Minibinder variants against a HigB family toxin

The target is a HigB family toxin of a type II toxin-antitoxin system from Gammaproteobacteria.

Target sequence: MRVITAKTITEAMQKHAQWKVGLKLWLDVFDKVSLRFESYAQIRELWLNTSTWNVDRVPYELLEAESKKGPLDIYVFDIHKNKCRIITWLNPKSGTFYIKDVCPHSEYDKWWRKQTKSKRSKR

Starting minibinder sequence: SRRAKLREARRLILDQETALSPEEERRLGAEFRRHPEKRRRVEAIVREYPGLAPAARVMSPAELYVFLRVAERVLQ

Computed backbone of the complex, before any changes:
């Protein structure tokens, strides 16, 4: 797996000392050229077994707008339970996590409610 | 059970409420470095419980001091 861009994560570590170990752990686990996944279940199992924290997958069909990199699913990694989230797009063909954001859980919740509320309102 | 103990130890190690202060990093880090047998004890724990290796790999000496205290209490 490749991580683009790891600097976003290392900058978040510097700004938020309480997230440092969890963010370092995430990079140590996923920034590995030999690592590949066939499914969301494999990604979630690895992260749960390593950290005890969850991963959610957001299918691209549920998103209000596509990423600039095409119709990629979003993978949201829990860091330190409900304190921090890493939000990524996954390209499964290239084996790349594109870092969208590293933010407090409350900011992720606001973003997610906007996404799901908009879709549910139109349906 | 062994899996339950591992899960609890990993949870306690990774779910610290607050980061160590700069003073705590210096003090506990110095204590950990002064006693090289503490690192060997961390390594022995990781050999017995490989699931702790990723956490141990990313921790400072001060954080490893806390890791060791928690792991020895929970895993016995």
């Amino acid at each position: 797996m490749r991580v683009i861009t790891a600097k976003t994560i290392t900058e978040a570590m510097q700004k938020h000392a309480q997230w440092k170990v969890g963010l370092k752990l995430w990079l140590d686990v996923f920034d590995k050229v030999s690592l590949r996944f066939e499914s969301y279940a494999q990604i979630r199992e690895l992260w749960l077994n390593t950290s005890t924290w969850n991963v959610d997958r957001v299918p691209y069909e549920l998103l209000e707008a596509e990423s600039k990199k095409g119709p990629l699913d979003i993978y949201v990694f829990d860091i330190h339970k409900n304190k921090c989230r890493i939000i990524t797009w996954l390209n499964p063909k290239s084996g790349t996590f594109y870092i969208k954001d590293v933010c407090p859980h409350s900011e992720y919740d606001k973003w997610w409610r906007k996404q799901t509320k908009s879709k549910r309102s139109k349906r | 059970s062994r899996r339950a103990k591992l899960r609890e130890a990993r949870r306690l190690i990774l779910d610290q409420e607050t980061a160590l202060s700069p003073e705590e990093e210096r003090r506990l880090g110095a204590e950990f470095r002064r006693h090289p047998e503490k690192r060997r004890r961390v390594e022995a724990i990781v050999r017995e419980y490989p699931g702790l290796a990723p956490a141990a790999r990313v921790m400072s000496p001060a954080e490893l001091y806390v890791f060791l205290r928690v792991a020895e209490r929970v895993l016995q």

All structures here are computer models, and the effects on binding are predicted from them, not measured.

According to the structural model, R57T with V58E greatly decreases binding. In the starting design, R57 on binder helix 4 forms a salt bridge with target D28, while V58 rests against target K24, L25 and D28. The variant cannot be placed reliably. Removing the salt bridge and putting an acid beside D28 could both contribute. Neither mutation is kept.

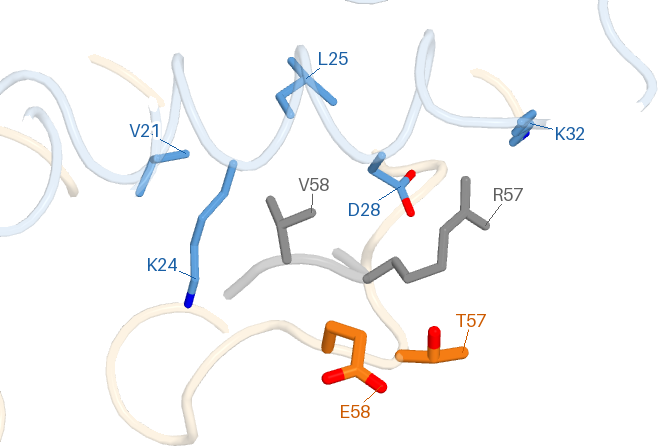
R57T and V58E laid onto the earlier pose near target K24, L25 and D28, with old side chains gray, new ones orange and target residues blue. Each close-up shows one of several predicted models, with close polar atoms joined by dashes; a bond that most other predictions lack is treated as absent in the text.

Carrying E17A and T18A, the binder is predicted to attach much more firmly. On helix 1, E17 only grazed target K83 and T18 had no steady partner. Both alanines lightly touch target V21, and A18 also brushes target Q18 and H80. Binder M59 and E63 gain contact with V21, and R10 with target S51, although other contacts go, including the salt bridge from binder E25 to target K20. Small side chains may let the helix settle better. This becomes the best design so far.

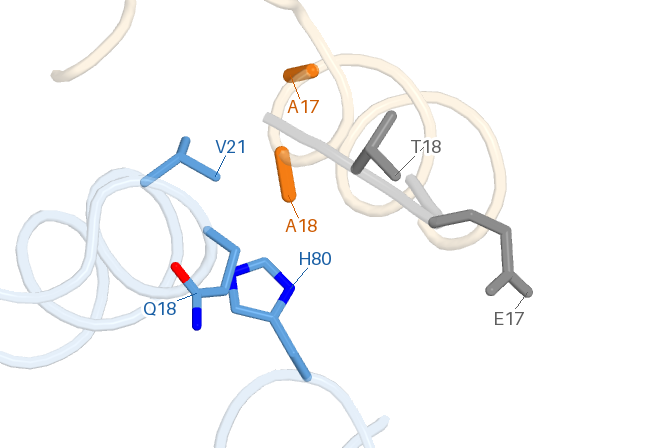
E17A and T18A near target Q18, V21 and H80, with the old binder laid onto the new pose.

The model suggests that R7Q with E63F leaves affinity far lower than before. On helix 1, Q7 skims target T52 as R7 did, and also L48 and N49. On helix 5, F63 keeps the glutamate's contact with target V21. These contacts do not explain the drop, though losing an acid near target K20 and K24 may matter. Both mutations are discarded.

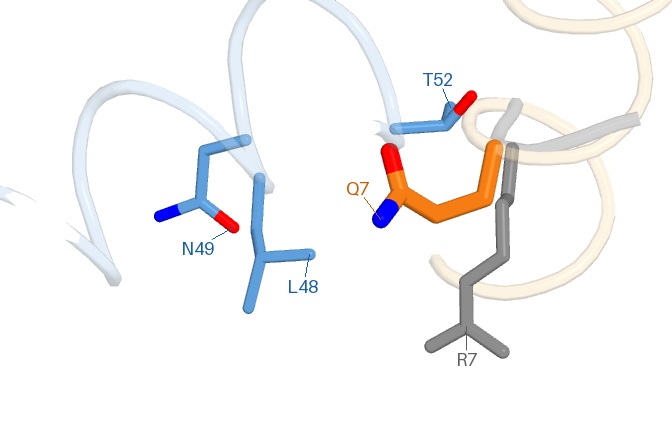
R7Q near target L48, N49 and T52.

For the variant with A17V and A18I, the predicted verdict is an impaired binder. V17 presses more fully against target V21, and I18 against target H80 and K83. Binder E63 gains a salt bridge with target K20, but M59 leaves V21. The branched side chains may improve local contact at the expense of the fit elsewhere, and the alanines stay.

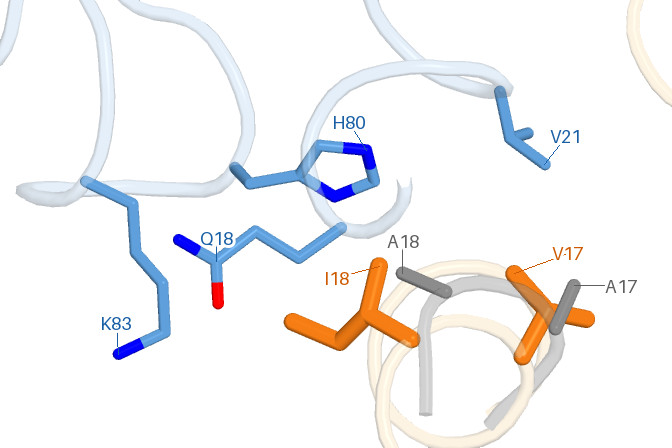
A17V and A18I near target Q18, V21, H80 and K83.

E63K is expected to make a much looser binder than the best design so far. E63 lies against target V21, and with lysine there the model finds no dependable arrangement. A plausible cause is repulsion from nearby target K20 and K24. The glutamate is retained.

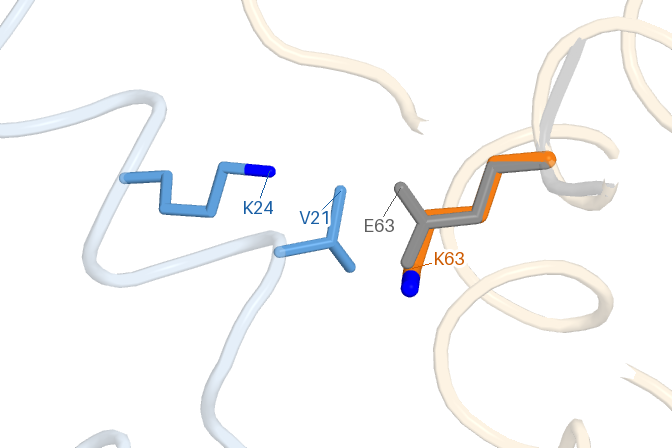
E63K laid onto the earlier pose beside target V21 and K24.

K38Y with A55D appears highly detrimental to predicted binding. K38, on helix 3, has no steady target contact, while A55, on helix 4, just reaches target L25. The variant's placement is uncertain. A carboxylate against that leucine is the likelier problem, but the two mutations are not tested apart. Neither is carried forward.

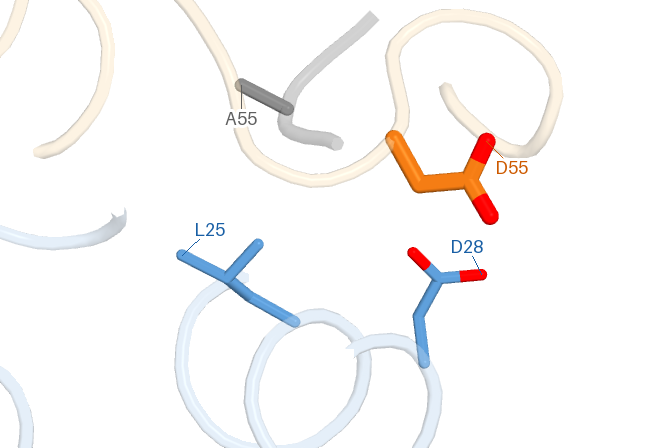
A55D laid onto the earlier pose near target L25 and D28.

According to the structural model, D15E leaves binding about the same. D15, on helix 1, forms a salt bridge with target K81, which the longer glutamate only brushes. Keeping a negative charge nearby may be enough, or the bridge may contribute little. The design keeps D15.

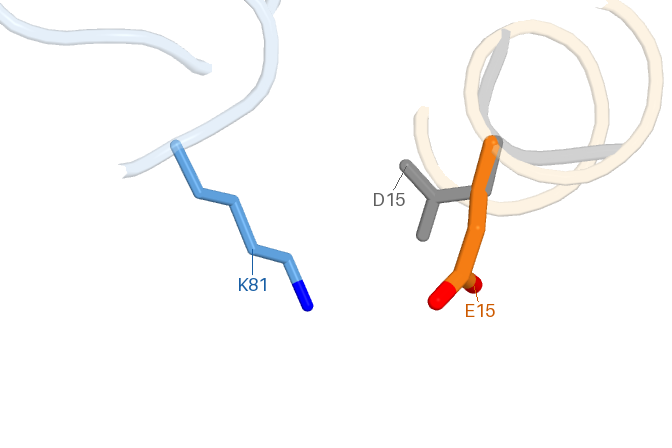
D15E beside target K81.

With S60Y, the binder is predicted to attach far less firmly. S60, in the loop between helices 4 and 5, has no stable partner on the target. The tyrosine leans on target K20, and binder E63 gains a salt bridge with target K24. These added contacts do not account for the loss, although the loop may accommodate a large ring poorly. Serine stays.

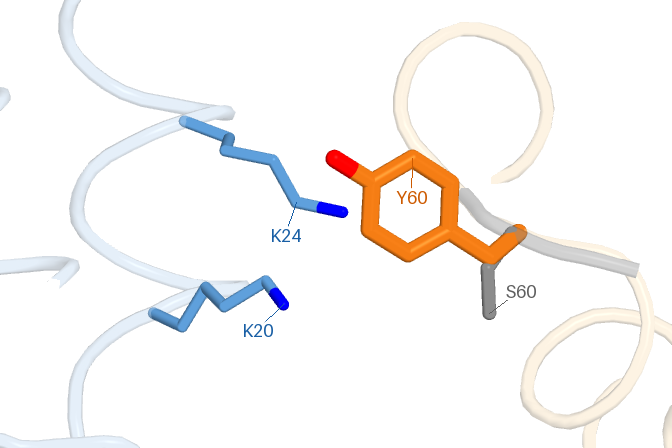
S60Y near target K20 and K24.

The model suggests that P54K leaves affinity much lower. P54, on helix 4, lightly contacts target L25, D28, V29 and T50. Lysine lies more closely against V29 and T50, but binder R57 loses its close packing with D28. The long chain may disturb that neighbor, or the proline's rigidity may help shape the helix. The mutation is dropped.

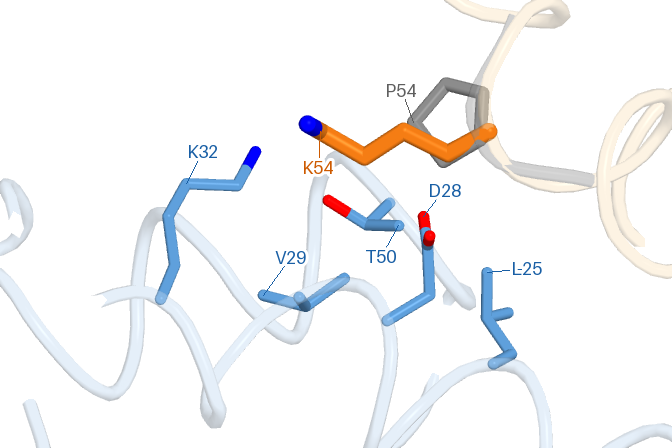
P54K among target L25, D28, V29, K32 and T50.

For L6E with A55L, the computed verdict is an improved binder. Position 6, on helix 1, makes no steady target contact before or after. L55 sits snugly against target L25, which alanine hardly reached. Binder L14 also gains contact with target V21, P54 closes on target T50, and E63 forms a salt bridge with target K24. Better hydrophobic filling at 55 is the natural inference, though L6E may contribute. Both mutations enter the best design so far.

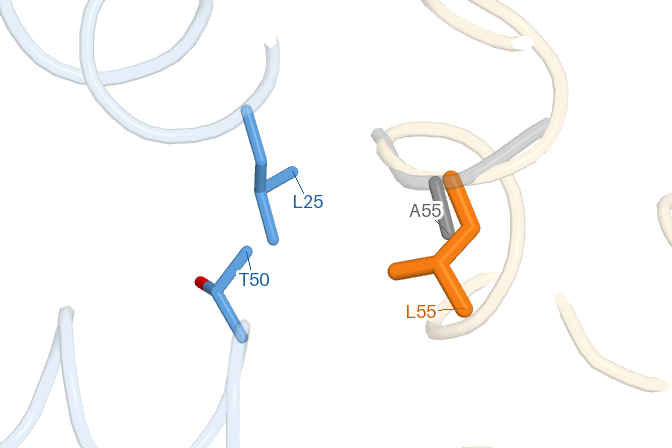
A55L near target L25 and T50.

L14F with E63Y is expected to give a far looser binder. L14, on helix 1, nestles among target V21, L25, S51 and W53, while E63 touches V21 and pairs with target K24. The variant has no trustworthy modelled position. Phenylalanine may crowd the leucine's site, and tyrosine cannot supply the salt bridge. Neither is adopted.

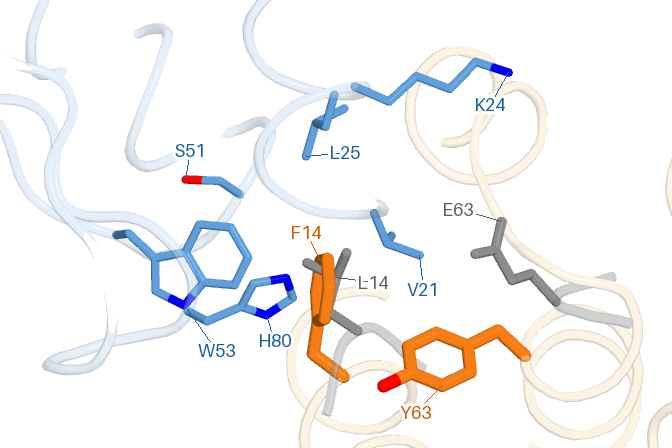
L14F and E63Y with target V21, K24, L25, S51 and W53.

L14M with A17S appears very harmful to modelled binding. M14 keeps target S51 and W53 but loses V21 and L25, while S17 grazes V21 much as alanine did. Binder L55 also parts from L25 and R10 from S51, though E25 regains its salt bridge with target K20. Flexible methionine may fill the site less well than branched leucine. The pair is set aside.

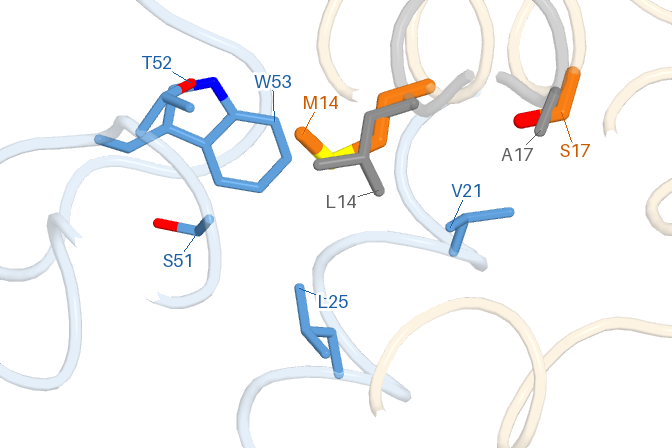
L14M and A17S near target V21, L25, S51 and W53.

According to the structural model, L14S with R57H sharply decreases binding. No reliable complex emerges, so the new contacts are unknown. Serine is probably too small and polar for the patch around target V21, L25 and W53. Histidine, shorter than arginine and mostly neutral, is a poor salt-bridge partner for target D28. L14 and R57 remain.

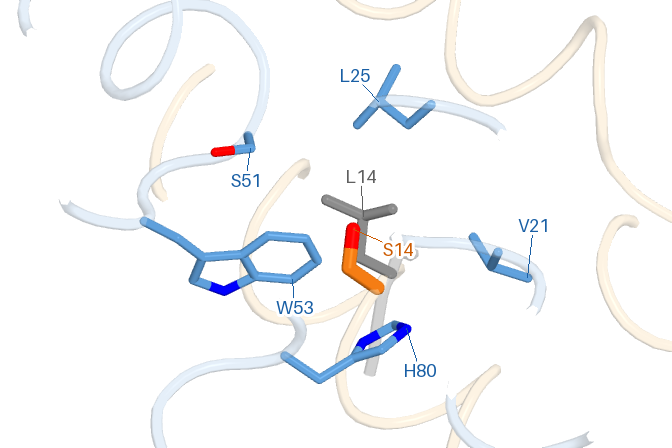
L14S with target V21, L25, S51, W53 and H80.

Carrying L14V and V58M, the binder is predicted to hold the target much less firmly. Both original residues touch target L25, from helices 1 and 4 respectively, and the variant cannot be positioned with confidence. Valine may fall short of leucine's reach, while methionine may overfill the space by target K24, L25 and D28. Neither mutation is kept.

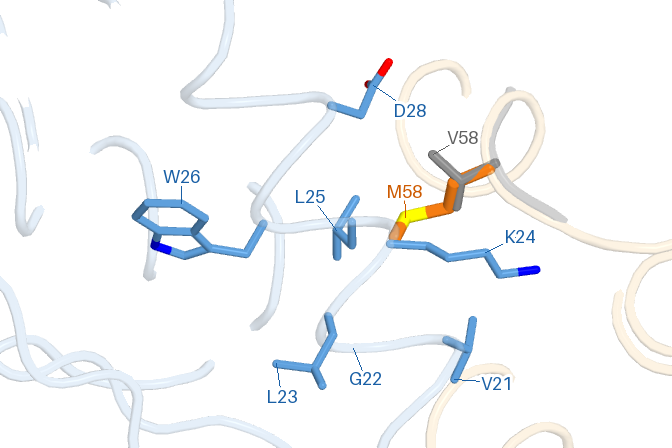
V58M laid onto the earlier pose near target K24, L25 and D28.

The model suggests that V58A with S60V leaves affinity far lower than before. A58 keeps the backbone hydrogen bond to target K24 and the contacts with K24 and L25, but no longer reaches target D28. V60 only skims K24, as serine did, and binder R10 gains contact with target N49. Reduced filling at 58 or a branched residue in the loop could be responsible. Both are discarded.

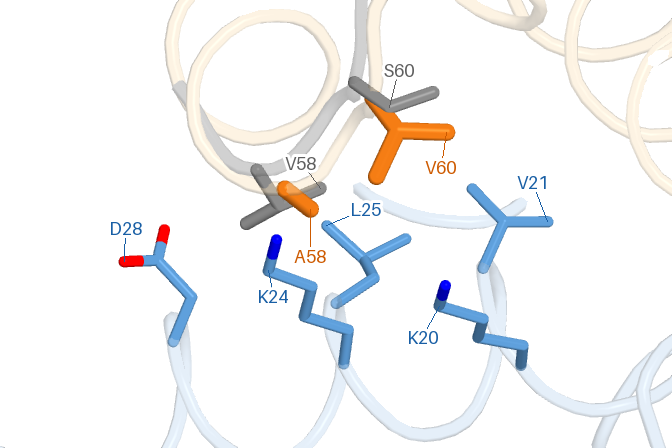
V58A and S60V near target K20, V21, K24, L25 and D28.

For R10K, the predicted verdict is an improved binder. On helix 1, lysine preserves the arginine's hydrogen bond to the backbone of target N49 and its contact with T52, while giving up T50 and S51. Neighboring binder R11 now rests on T52 and is no longer close to the like charge of target K81. The slimmer side chain may give R11 room to escape that repulsion. This becomes the best design so far.

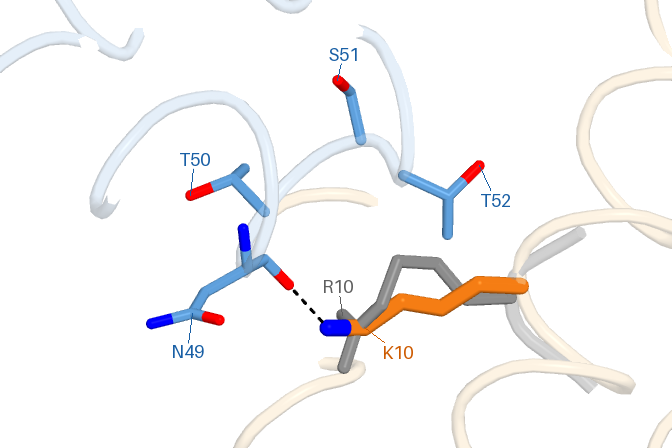
R10K beside target N49, T50, S51 and T52.

R7E with L14A is expected to loosen binding greatly. Position 7 only brushes target T52 with either side chain. A14 retains target W53 but loses V21 and S51. Binder A18, L55 and M59 also lose their contacts with target H80, L25 and V21, respectively. This suggests that leucine helps seat the wider interface, though the charge reversal at 7 may share the blame. Neither is carried forward.

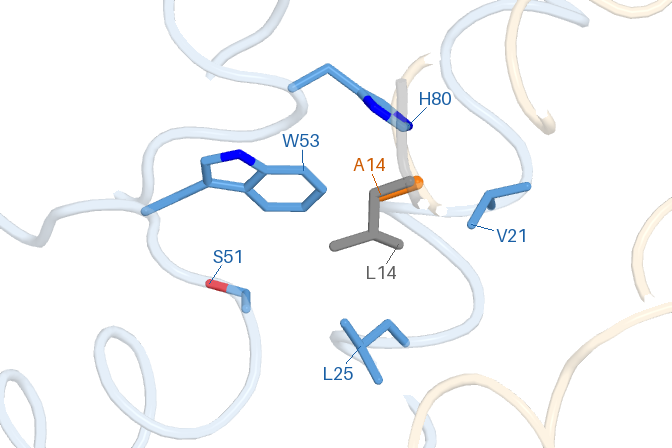
L14A with target V21, L25, S51, W53 and H80.

K10Y with A18M appears strongly detrimental to computed binding. Y10 hydrogen-bonds to the backbone of target T50 instead of N49 and lies against S51 and T52. M18 adds target Q18 and K83 to the alanine's contact with H80. Binder E25 and E63 gain salt bridges with target K20, but D15 loses its bridge to target K81, R11 leaves T52 and L14 leaves S51. The added bulk may shift helix 1, and both mutations are dropped.

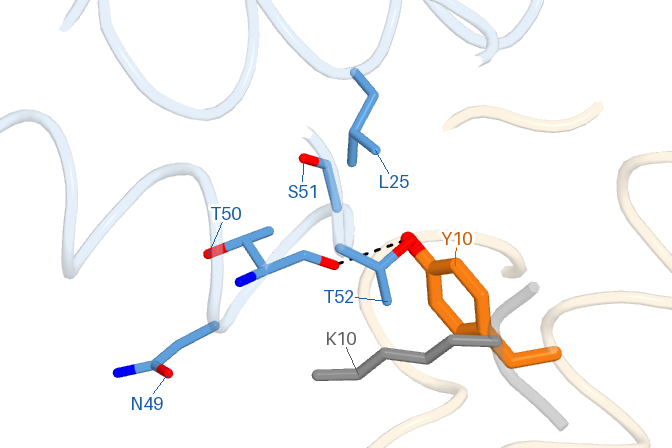
K10Y near target L25, N49, T50, S51 and T52.

The best design overall carries L6E, R10K, E17A, T18A and A55L. Its interface is modelled with confidence, and it is predicted to bind far better than the starting design.

Final sequence: SRRAKEREAKRLILDQAAALSPEEERRLGAEFRRHPEKRRRVEAIVREYPGLAPLARVMSPAELYVFLRVAERVLQ

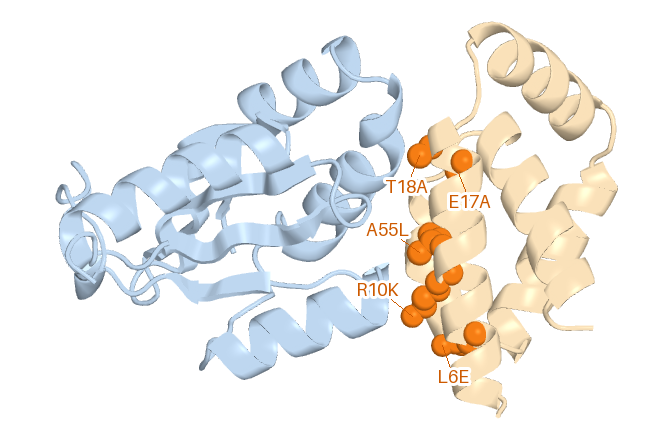
The final complex, with the target pale blue, the binder pale orange and the side chains that differ from the start as orange spheres.

The predictions favor closely fitted nonpolar side chains over target V21, L25 and W53, supplied by binder L14, L55, V58 and M59. Every variant replacing L14 or V58 fares far worse, though each also carries a second mutation. Alanines at binder 17 and 18 do better than the larger combinations tried, and proline at 54 and serine at 60 are preferred to their replacements.

Around this center, the predictions favor complementary charges: binder R57 with target D28, E63 with target K24, and either acid at binder 15 near target K81. Lysine is preferred at binder 10, where it bonds to the backbone of target N49 and, with R11, rests on target T52. The models argue against acids at binder 55 or 58, lysine or aromatic rings at 63, and extra bulk at 10, 17, 18 or 60, even where that bulk adds local contacts.